# Editing a nanobody against a tetratricopeptide repeat protein

Target, a tetratricopeptide repeat protein from Cyanophyceae: MKGKVLTGLGELSQLQNDYETAFSYHTQAIAILEKLGAKCDLAEAYYQLGLTYQETGELAQSQDDFNRAIKLWEQINAPKQMARVRESIKK

Starting nanobody, numbered sequentially along the chain: QVQLQESGGGLVQAGGSLRLSCAASGNISSLLAVGWYRQAPGKERELVASIYSGGTLSYADSVKGRFTISRDNAKNTVYLQMNSLKPEDTAVYYCAARRRGSPVYSYNPLEYYDYWGQGTQVTVSS

Folding the sequences together gives this model.
């Protein structure tokens, strides 16, 4: 619950072009979700972090986080989510 | 190391304009983003504007339409053009820069930036 809310706040901050705050929320979300072992929500947090890095032009870190999201969703057989990440990489 | 030197602060009447400069020196080829922050007495340091390596810009809501951030790569300088200044804009303005490869594992948004200037005072009188 708390980790998923933090991912949502990061996404909202990113949509408002407040990238420093978005990074802070995503960092907090990942720390919580890793401890919980919540692979689906953790993958979403990494995906959103990758999008944030994409917006700031930090493309190497963006790719790393997109790959982390793909690996997690692969582990839980979520091909729809993997496809969503791959579409974002093409941008 | 990177050093940041702010200039252009001062006293100005409400409605006036100032242009702040942030000159970077040292190992500047490693910089990705530059931002302007401000801190008024008794308040937290807050983001004013940032310019990122890909050209993306970000502004605080309170300054949108009045302030413009820009970069001159030839001079390794970032500017903050401040128009239609209000007394509420009175603060010490700090330049901050992020280096390439810096990890972002912090709960504090300010830690996105690795280097900080000493600050320049902007005072807007009524």
């Amino acid at each position: 619950m708390k980790g998923k809310v933090l991912t949502g706040l990061g996404e909202l901050s990113q949509l408002q072009n407040d990238y420093e705050t978005a990074f802070s929320y995503h960092t907090q979300a990942i720390a919580i979700l890793e401890k919980l072992g919540a692979k689906c929500d953790l993958a979403e947090a990494y995906y959103q972090l990758g999008l944030t890095y994409q917006e700031t032009g930090e493309l190497a870190q963006s790719q790393d986080d997109f790959n982390r999201a793909i690996k997690l969703w692969e582990q839980i057989n979520a091909p729809k989510q993997m496809a969503r990440v791959r579409e974002s990489i093409k941008k | 190391q990177v050093q940041l030197q702010e200039s252009g602060g001062g006293l100005v009447q409400a409605g006036g304009s100032l242009r702040l400069s942030c000159a970077a020196s040292g190992n500047i080829s490693s910089l990705l983003a530059v931002g302007w922050y401000r801190q008024a007495p008794g308040k937290e340091r807050e983001l004013v504007a940032s310019i990122y390596s890909g050209g993306t810009l970000s502004y605080a809501d309170s300054v949108k339409g009045r302030f413009t951030i820009s970069r001159d790569n030839a001079k390794n300088t970032v500017y903050l053009q401040m128009n239609s200044l209000k007394p509420e804009d009175t603060a010490v303005y700090y330049c901050a820069a992020r280096r390439r490869g810096s990890p972002v594992y912090s709960y504090n948004p300010l830690e996105y930036y690795d280097y900080w200037g000493q600050g320049t005072q902007v005072t807007v009188s009524s």

All structures and binding effects here are model predictions, and experiments might show otherwise.

Round 1. Problem: Binder T56 touches target Y19 and E55, S58 meets target N17, and V104 rests against target F23 and Y53. True or false: T56V/S58N/V104S weakens binding. Solution: True, predicted binding weakens, and the starting design remains the incumbent. No reliable pose emerges to show why.

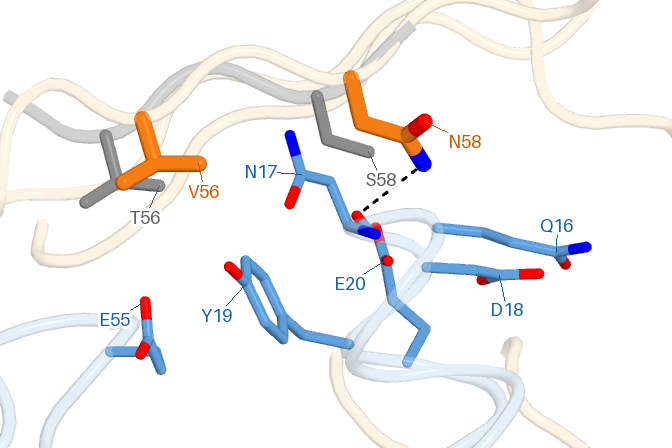
S58N and T56V near target N17, Y19 and E55, with old side chains gray, new ones orange and target residues blue. Dashes in these pictures mark polar contacts in a single prediction; the description keeps to bonds found in a majority of the models.

Round 2. Problem: Binder L32 touches target E58, Y52 hydrogen-bonds to target E20, and P103 has no steady partner. Explain briefly how L32F/Y52F/P103R changes binding. Solution: It boosts predicted binding and is carried forward. F32 spreads across target T56, G57 and E58. F52 loses the hydrogen bond but stays against target Y19 and T56, and R103 forms a salt bridge with target D65, though near the like-charged R68. Broader packing and the new charge pair may both help.

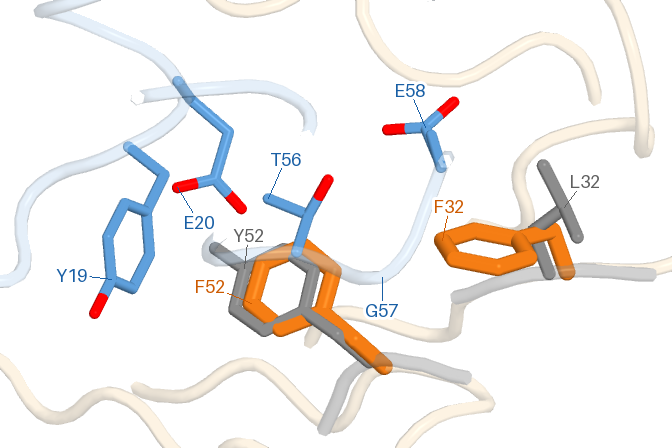
Y52F and L32F near target Y19, E20, T56 and E58.

Round 3. Problem: Binder S58 touches target N17 and Y19, while Y112 lies against target E20 and F23 and hydrogen-bonds to E58. Does S58G/Y112K give better affinity than the incumbent's? Solution: No, predicted affinity is far poorer. The pose is uncertain, but lysine may replace the ring's packing badly.

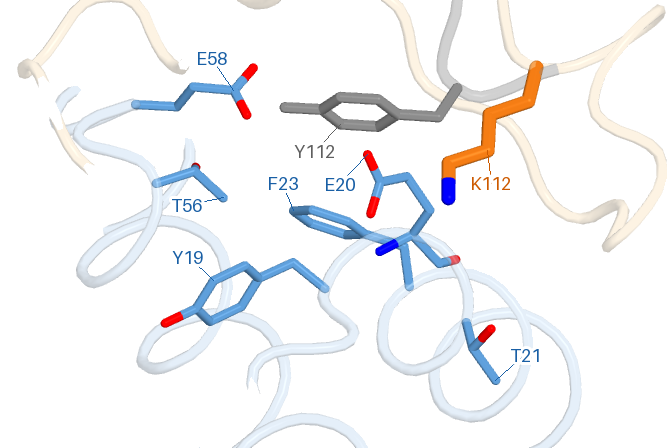
Y112K laid onto the earlier pose, near target E20, F23 and E58.

Round 4. Problem: Starting from those same contacts, does S58N/Y112F bring about stronger binding? Solution: Yes, modelled binding is much stronger, making this the incumbent. N58 hydrogen-bonds to target E20, and F112 keeps the ring's packing without the hydroxyl. Binder F32 reaches target F23 and G54 bonds to the target backbone, although R98 loses its salt bridge to target E58. A snugger fit around target E20 and F23 probably outweighs that loss.

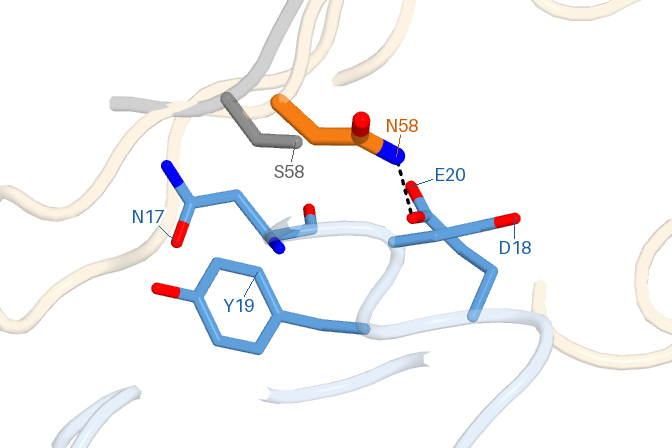
S58N near target N17, Y19 and E20.

Round 5. Problem: Binder F52 touches target Y19, E20 and T56, and G54 shares a backbone hydrogen bond with that threonine. Does F52L/G54S strengthen the binder's hold? Solution: No, the predicted hold is much weaker. L52 misses target E20, and S54 loses the backbone bond. This loop may need both a broad ring and glycine's flexibility.

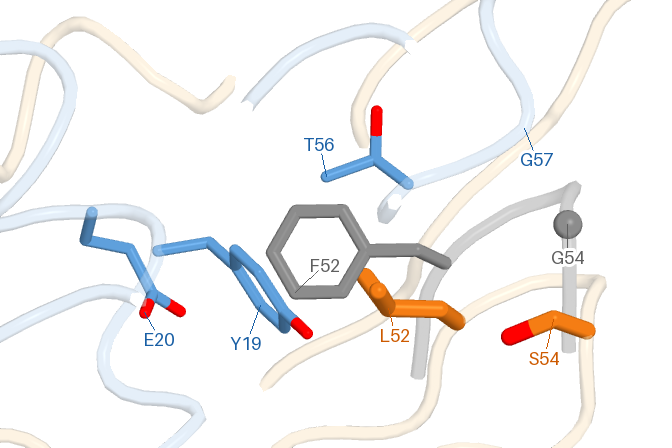
F52L and G54S near target Y19, E20 and T56.

Round 6. Problem: Binder F32 covers target F23, T56 and E58, while R100 and R103 pair with target E58 and D65, respectively. True or false: F32L/R100W/R103G makes a weaker binder. Solution: True, it is predicted to be far weaker. The pose shifts, L32 retains only target E58, W100 lies against target E58 and Q61, and G103 has no steady contact. Losing both salt bridges to this acidic surface probably contributes.

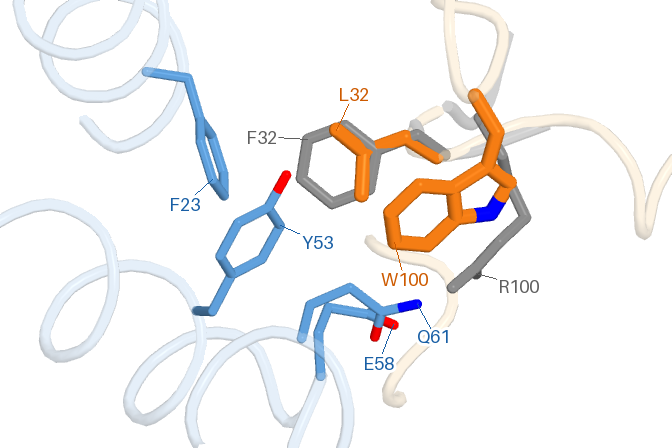
F32L and R100W near target F23, E58 and Q61, with the old binder laid onto the new pose.

Round 7. Problem: Binder T56 touches target Y19 and E55, Y107 covers target T27 and Q28, and F112 meets target E20 and F23. Explain how T56I/Y107R/F112R changes binding. Solution: It severely erodes computed binding, leaving no dependable pose. Even on an acidic target, positive charge may not make up for lost ring packing.

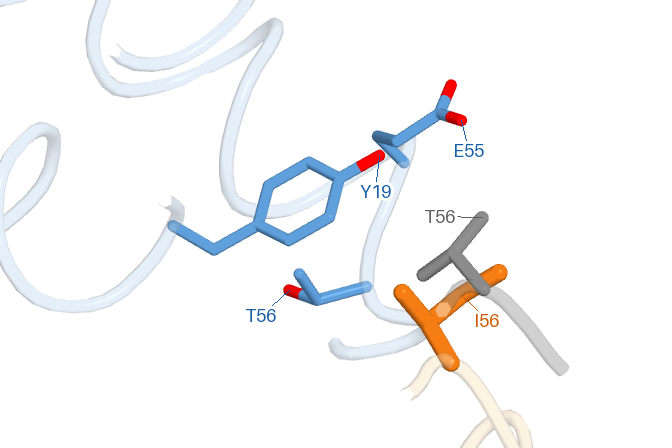
T56I near target Y19, E55 and T56.

Round 8. Problem: Binder F52 and F112 both press against target E20, and G54 bonds to target T56. Does F52Y/G54F/F112H improve affinity? Solution: No, expected affinity falls sharply. F54 touches target T56 without the backbone bond. Y52 and H112 hydrogen-bond to target E20, but binder S50 stops doing so, and H112 misses target F23. The new polar contacts seem a poor exchange for those lost.

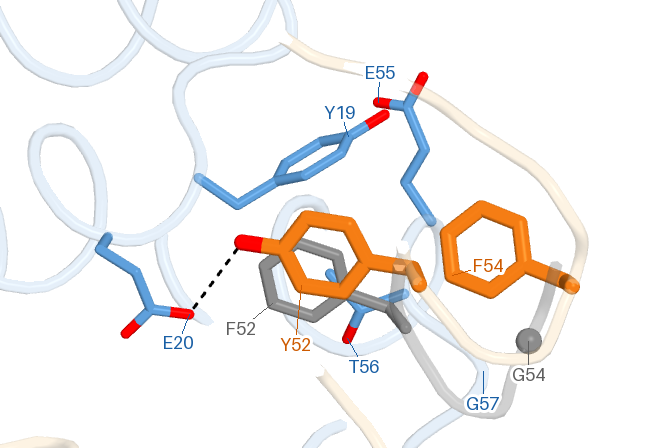
F52Y and G54F near target Y19, E20 and T56.

Round 9. Problem: The backbone of binder G101 hydrogen-bonds to target E58 and Q61, and Y107 covers target T27 and Q28. Does G101D/Y107M produce stronger binding? Solution: No, predicted binding weakens greatly. D101 only grazes those partners, while M107 contacts target S24 and Q28. Aspartate may disturb the loop's backbone fit and repel target E58.

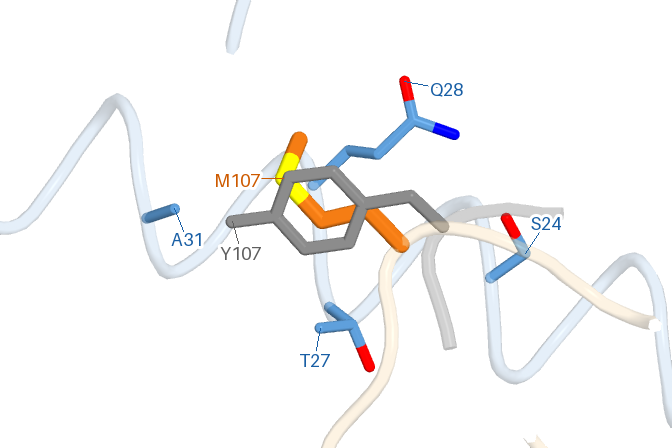
Y107M near target S24, T27 and Q28.

Round 10. Problem: Binder S50 and Y113 hydrogen-bond to target E20, and Y105 brushes target T27. Does S50T/Y105F/Y113F tighten the binder's hold? Solution: No, the modelled hold loosens. T50 keeps its bond and F105 remains peripheral, but F113 can only rest against target E20. Its missing hydroxyl is a plausible cause.

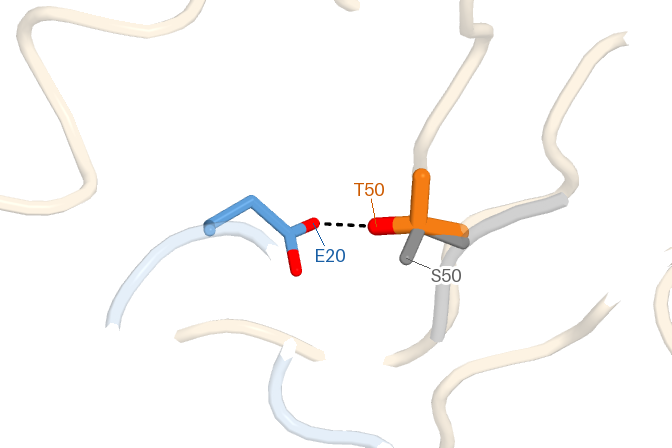
S50T beside target E20.

Round 11. Problem: Binder F52 and T56 touch target Y19, while V104 sits against target F23 and Y53. True or false: F52Y/T56V/V104S weakens binding. Solution: True, predicted binding drops steeply. Y52 adds a hydrogen bond to target E20 and V56 still meets target Y19, but S104 disengages and binder R103 loses its salt bridge. Serine is probably too small and polar for the target's aromatic patch.

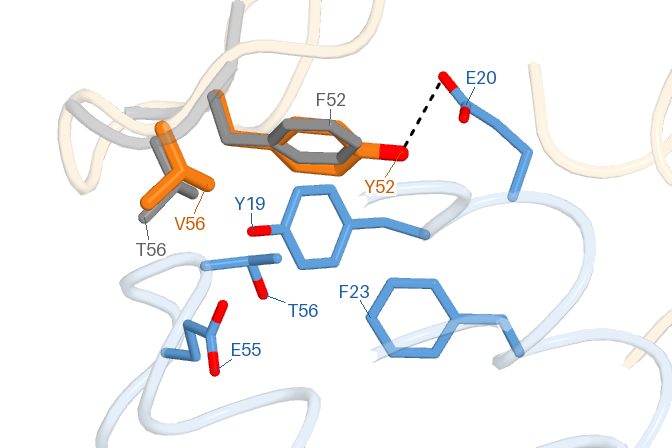
F52Y and T56V near target Y19, E20 and T56.

Round 12. Problem: Binder T56 bonds to the backbone of target E55, V104 touches target F23 and Y53, and Y107 covers target T27 and Q28. Explain how T56V/V104Y/Y107G changes binding. Solution: It boosts predicted binding and becomes the incumbent. V56 nestles against target Y19, E55 and T56, Y104 lies along target F23, S24 and T27, and G107's backbone hydrogen-bonds to target S24 and Q28. Glycine may leave room for the new ring on this helix.

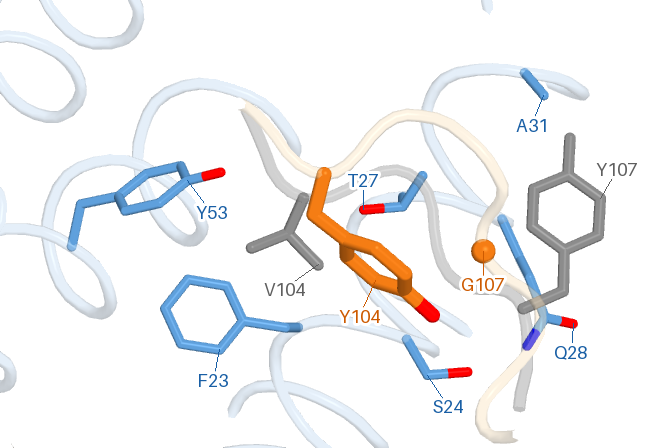
V104Y and Y107G near target F23, S24, T27 and Q28.

Round 13. Problem: Binder G107 bonds to target S24 and Q28, and F112 touches target E20 and F23. Does G107T/F112S give better affinity than the incumbent's? Solution: No, computed affinity is much poorer. T107 touches target Q28 without either backbone bond, and S112 has no steady partner. Serine likely cannot fill the space the ring leaves.

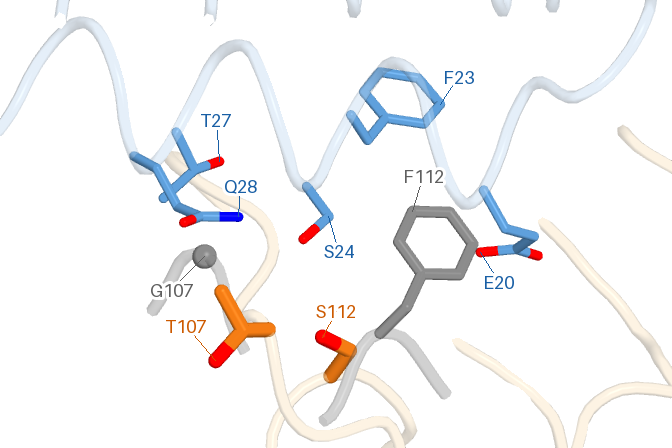
G107T and F112S near target E20, F23, S24 and Q28.

Round 14. Problem: Binder F32, Y104 and F112 all touch target F23. Does F32I/Y104D/F112D bring about stronger binding? Solution: No, predicted binding is far weaker. I32 meets target G57 and E58, D112 disengages, and D104 pairs with target R68 but approaches the like-charged D65. Stripping the rings from around target F23 probably costs more than a salt bridge repays.

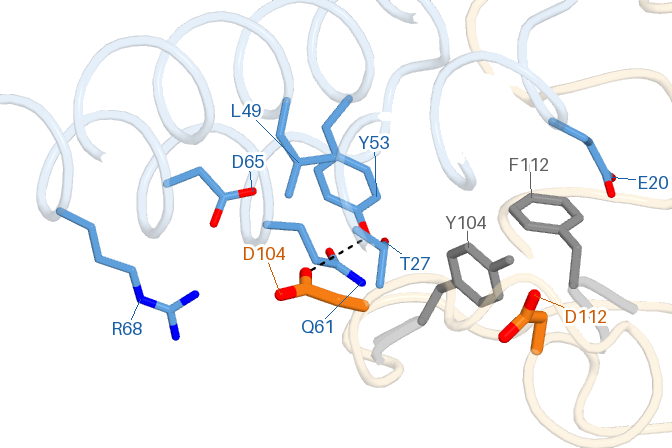
Y104D and F112D near target E20, Y53, D65 and R68.

Round 15. Problem: Binder N58 hydrogen-bonds to target D18 and E20, and F112 rests on target E20 and F23. Does N58D/F112Y strengthen the hold? Solution: No, the predicted hold weakens greatly, with no trustworthy pose. Aspartate lacks asparagine's hydrogen-bond donor and may repel both target acids, though the restored tyrosine could also contribute.

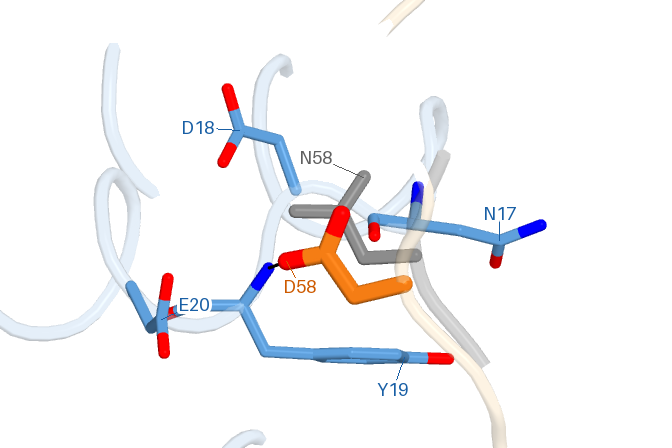
N58D near target N17, D18 and E20.

Round 16. Problem: Binder Y104 covers target F23, S24 and T27, and P109 skims target S24. True or false: Y104Q/P109Y makes a weaker binder. Solution: True, modelled binding declines. Q104 only brushes target T27 and Y109 finds no steady partner, so lost packing at 104 is the likely reason.

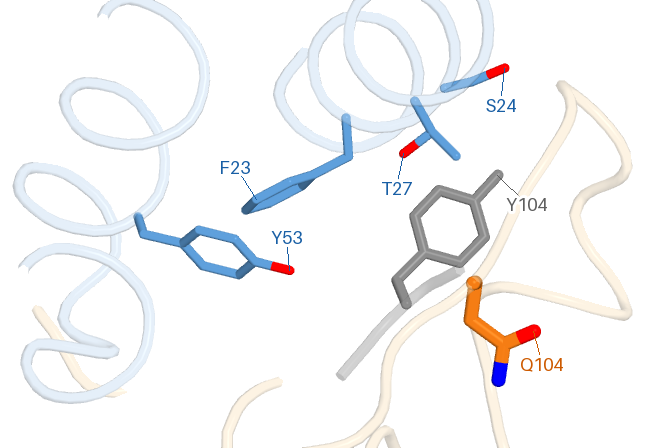
Y104Q near target F23, S24 and T27.

Round 17. Problem: Binder F52 touches target Y19, E20 and T56, R103 pairs with target D65, and G107 bonds to target S24 and Q28. Explain how F52Y/R103P/G107P changes binding. Solution: It sharply erodes predicted binding. Y52 gains a hydrogen bond to target E20, but P103 loses the salt bridge and P107 the bond to target Q28. Two added prolines may also constrain CDR3 unfavorably.

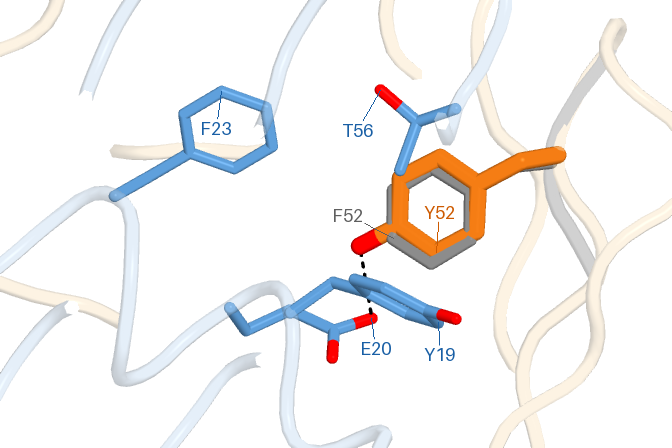
F52Y near target Y19, E20 and T56.

The best design comes from round 12, carries L32F/Y52F/T56V/S58N/P103R/V104Y/Y107G/Y112F, and is predicted to bind far better than the start: QVQLQESGGGLVQAGGSLRLSCAASGNISSLFAVGWYRQAPGKERELVASIFSGGVLNYADSVKGRFTISRDNAKNTVYLQMNSLKPEDTAVYYCAARRRGSRYYSGNPLEFYDYWGQGTQVTVSS

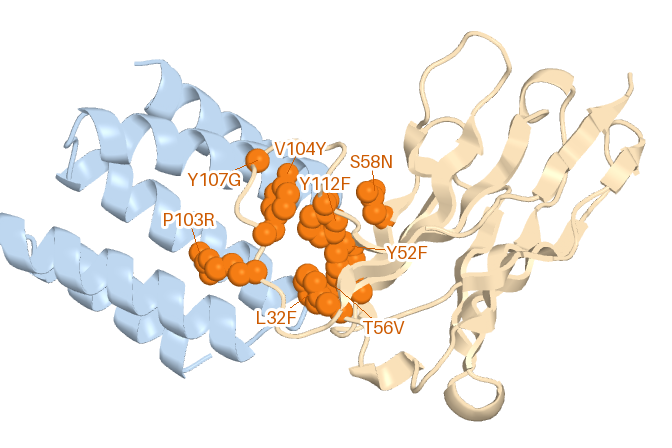
The final complex, with the target pale blue, the binder pale orange and side chains changed from the start as orange spheres.

The predictions favor aromatic packing bordered by well-placed polar groups, although edits made together share the credit. Binder F32, Y104 and F112 surround target F23, while F52 and V56 cover target Y19 and T56. Hydrogen-bond donors at binder 50, 58 and 113 engage target E20, and arginines at 100 and 103 pair with target E58 and D65. Glycines at binder 54, 101 and 107 appear to let the backbone make its own hydrogen bonds.

The predictions disfavor designs with small polar or charged replacements for those rings, acids at binder 58 or 101, or larger residues in place of those glycines. At binder 52 and 112, they favor designs with phenylalanine, even where tyrosine offers an extra hydrogen bond.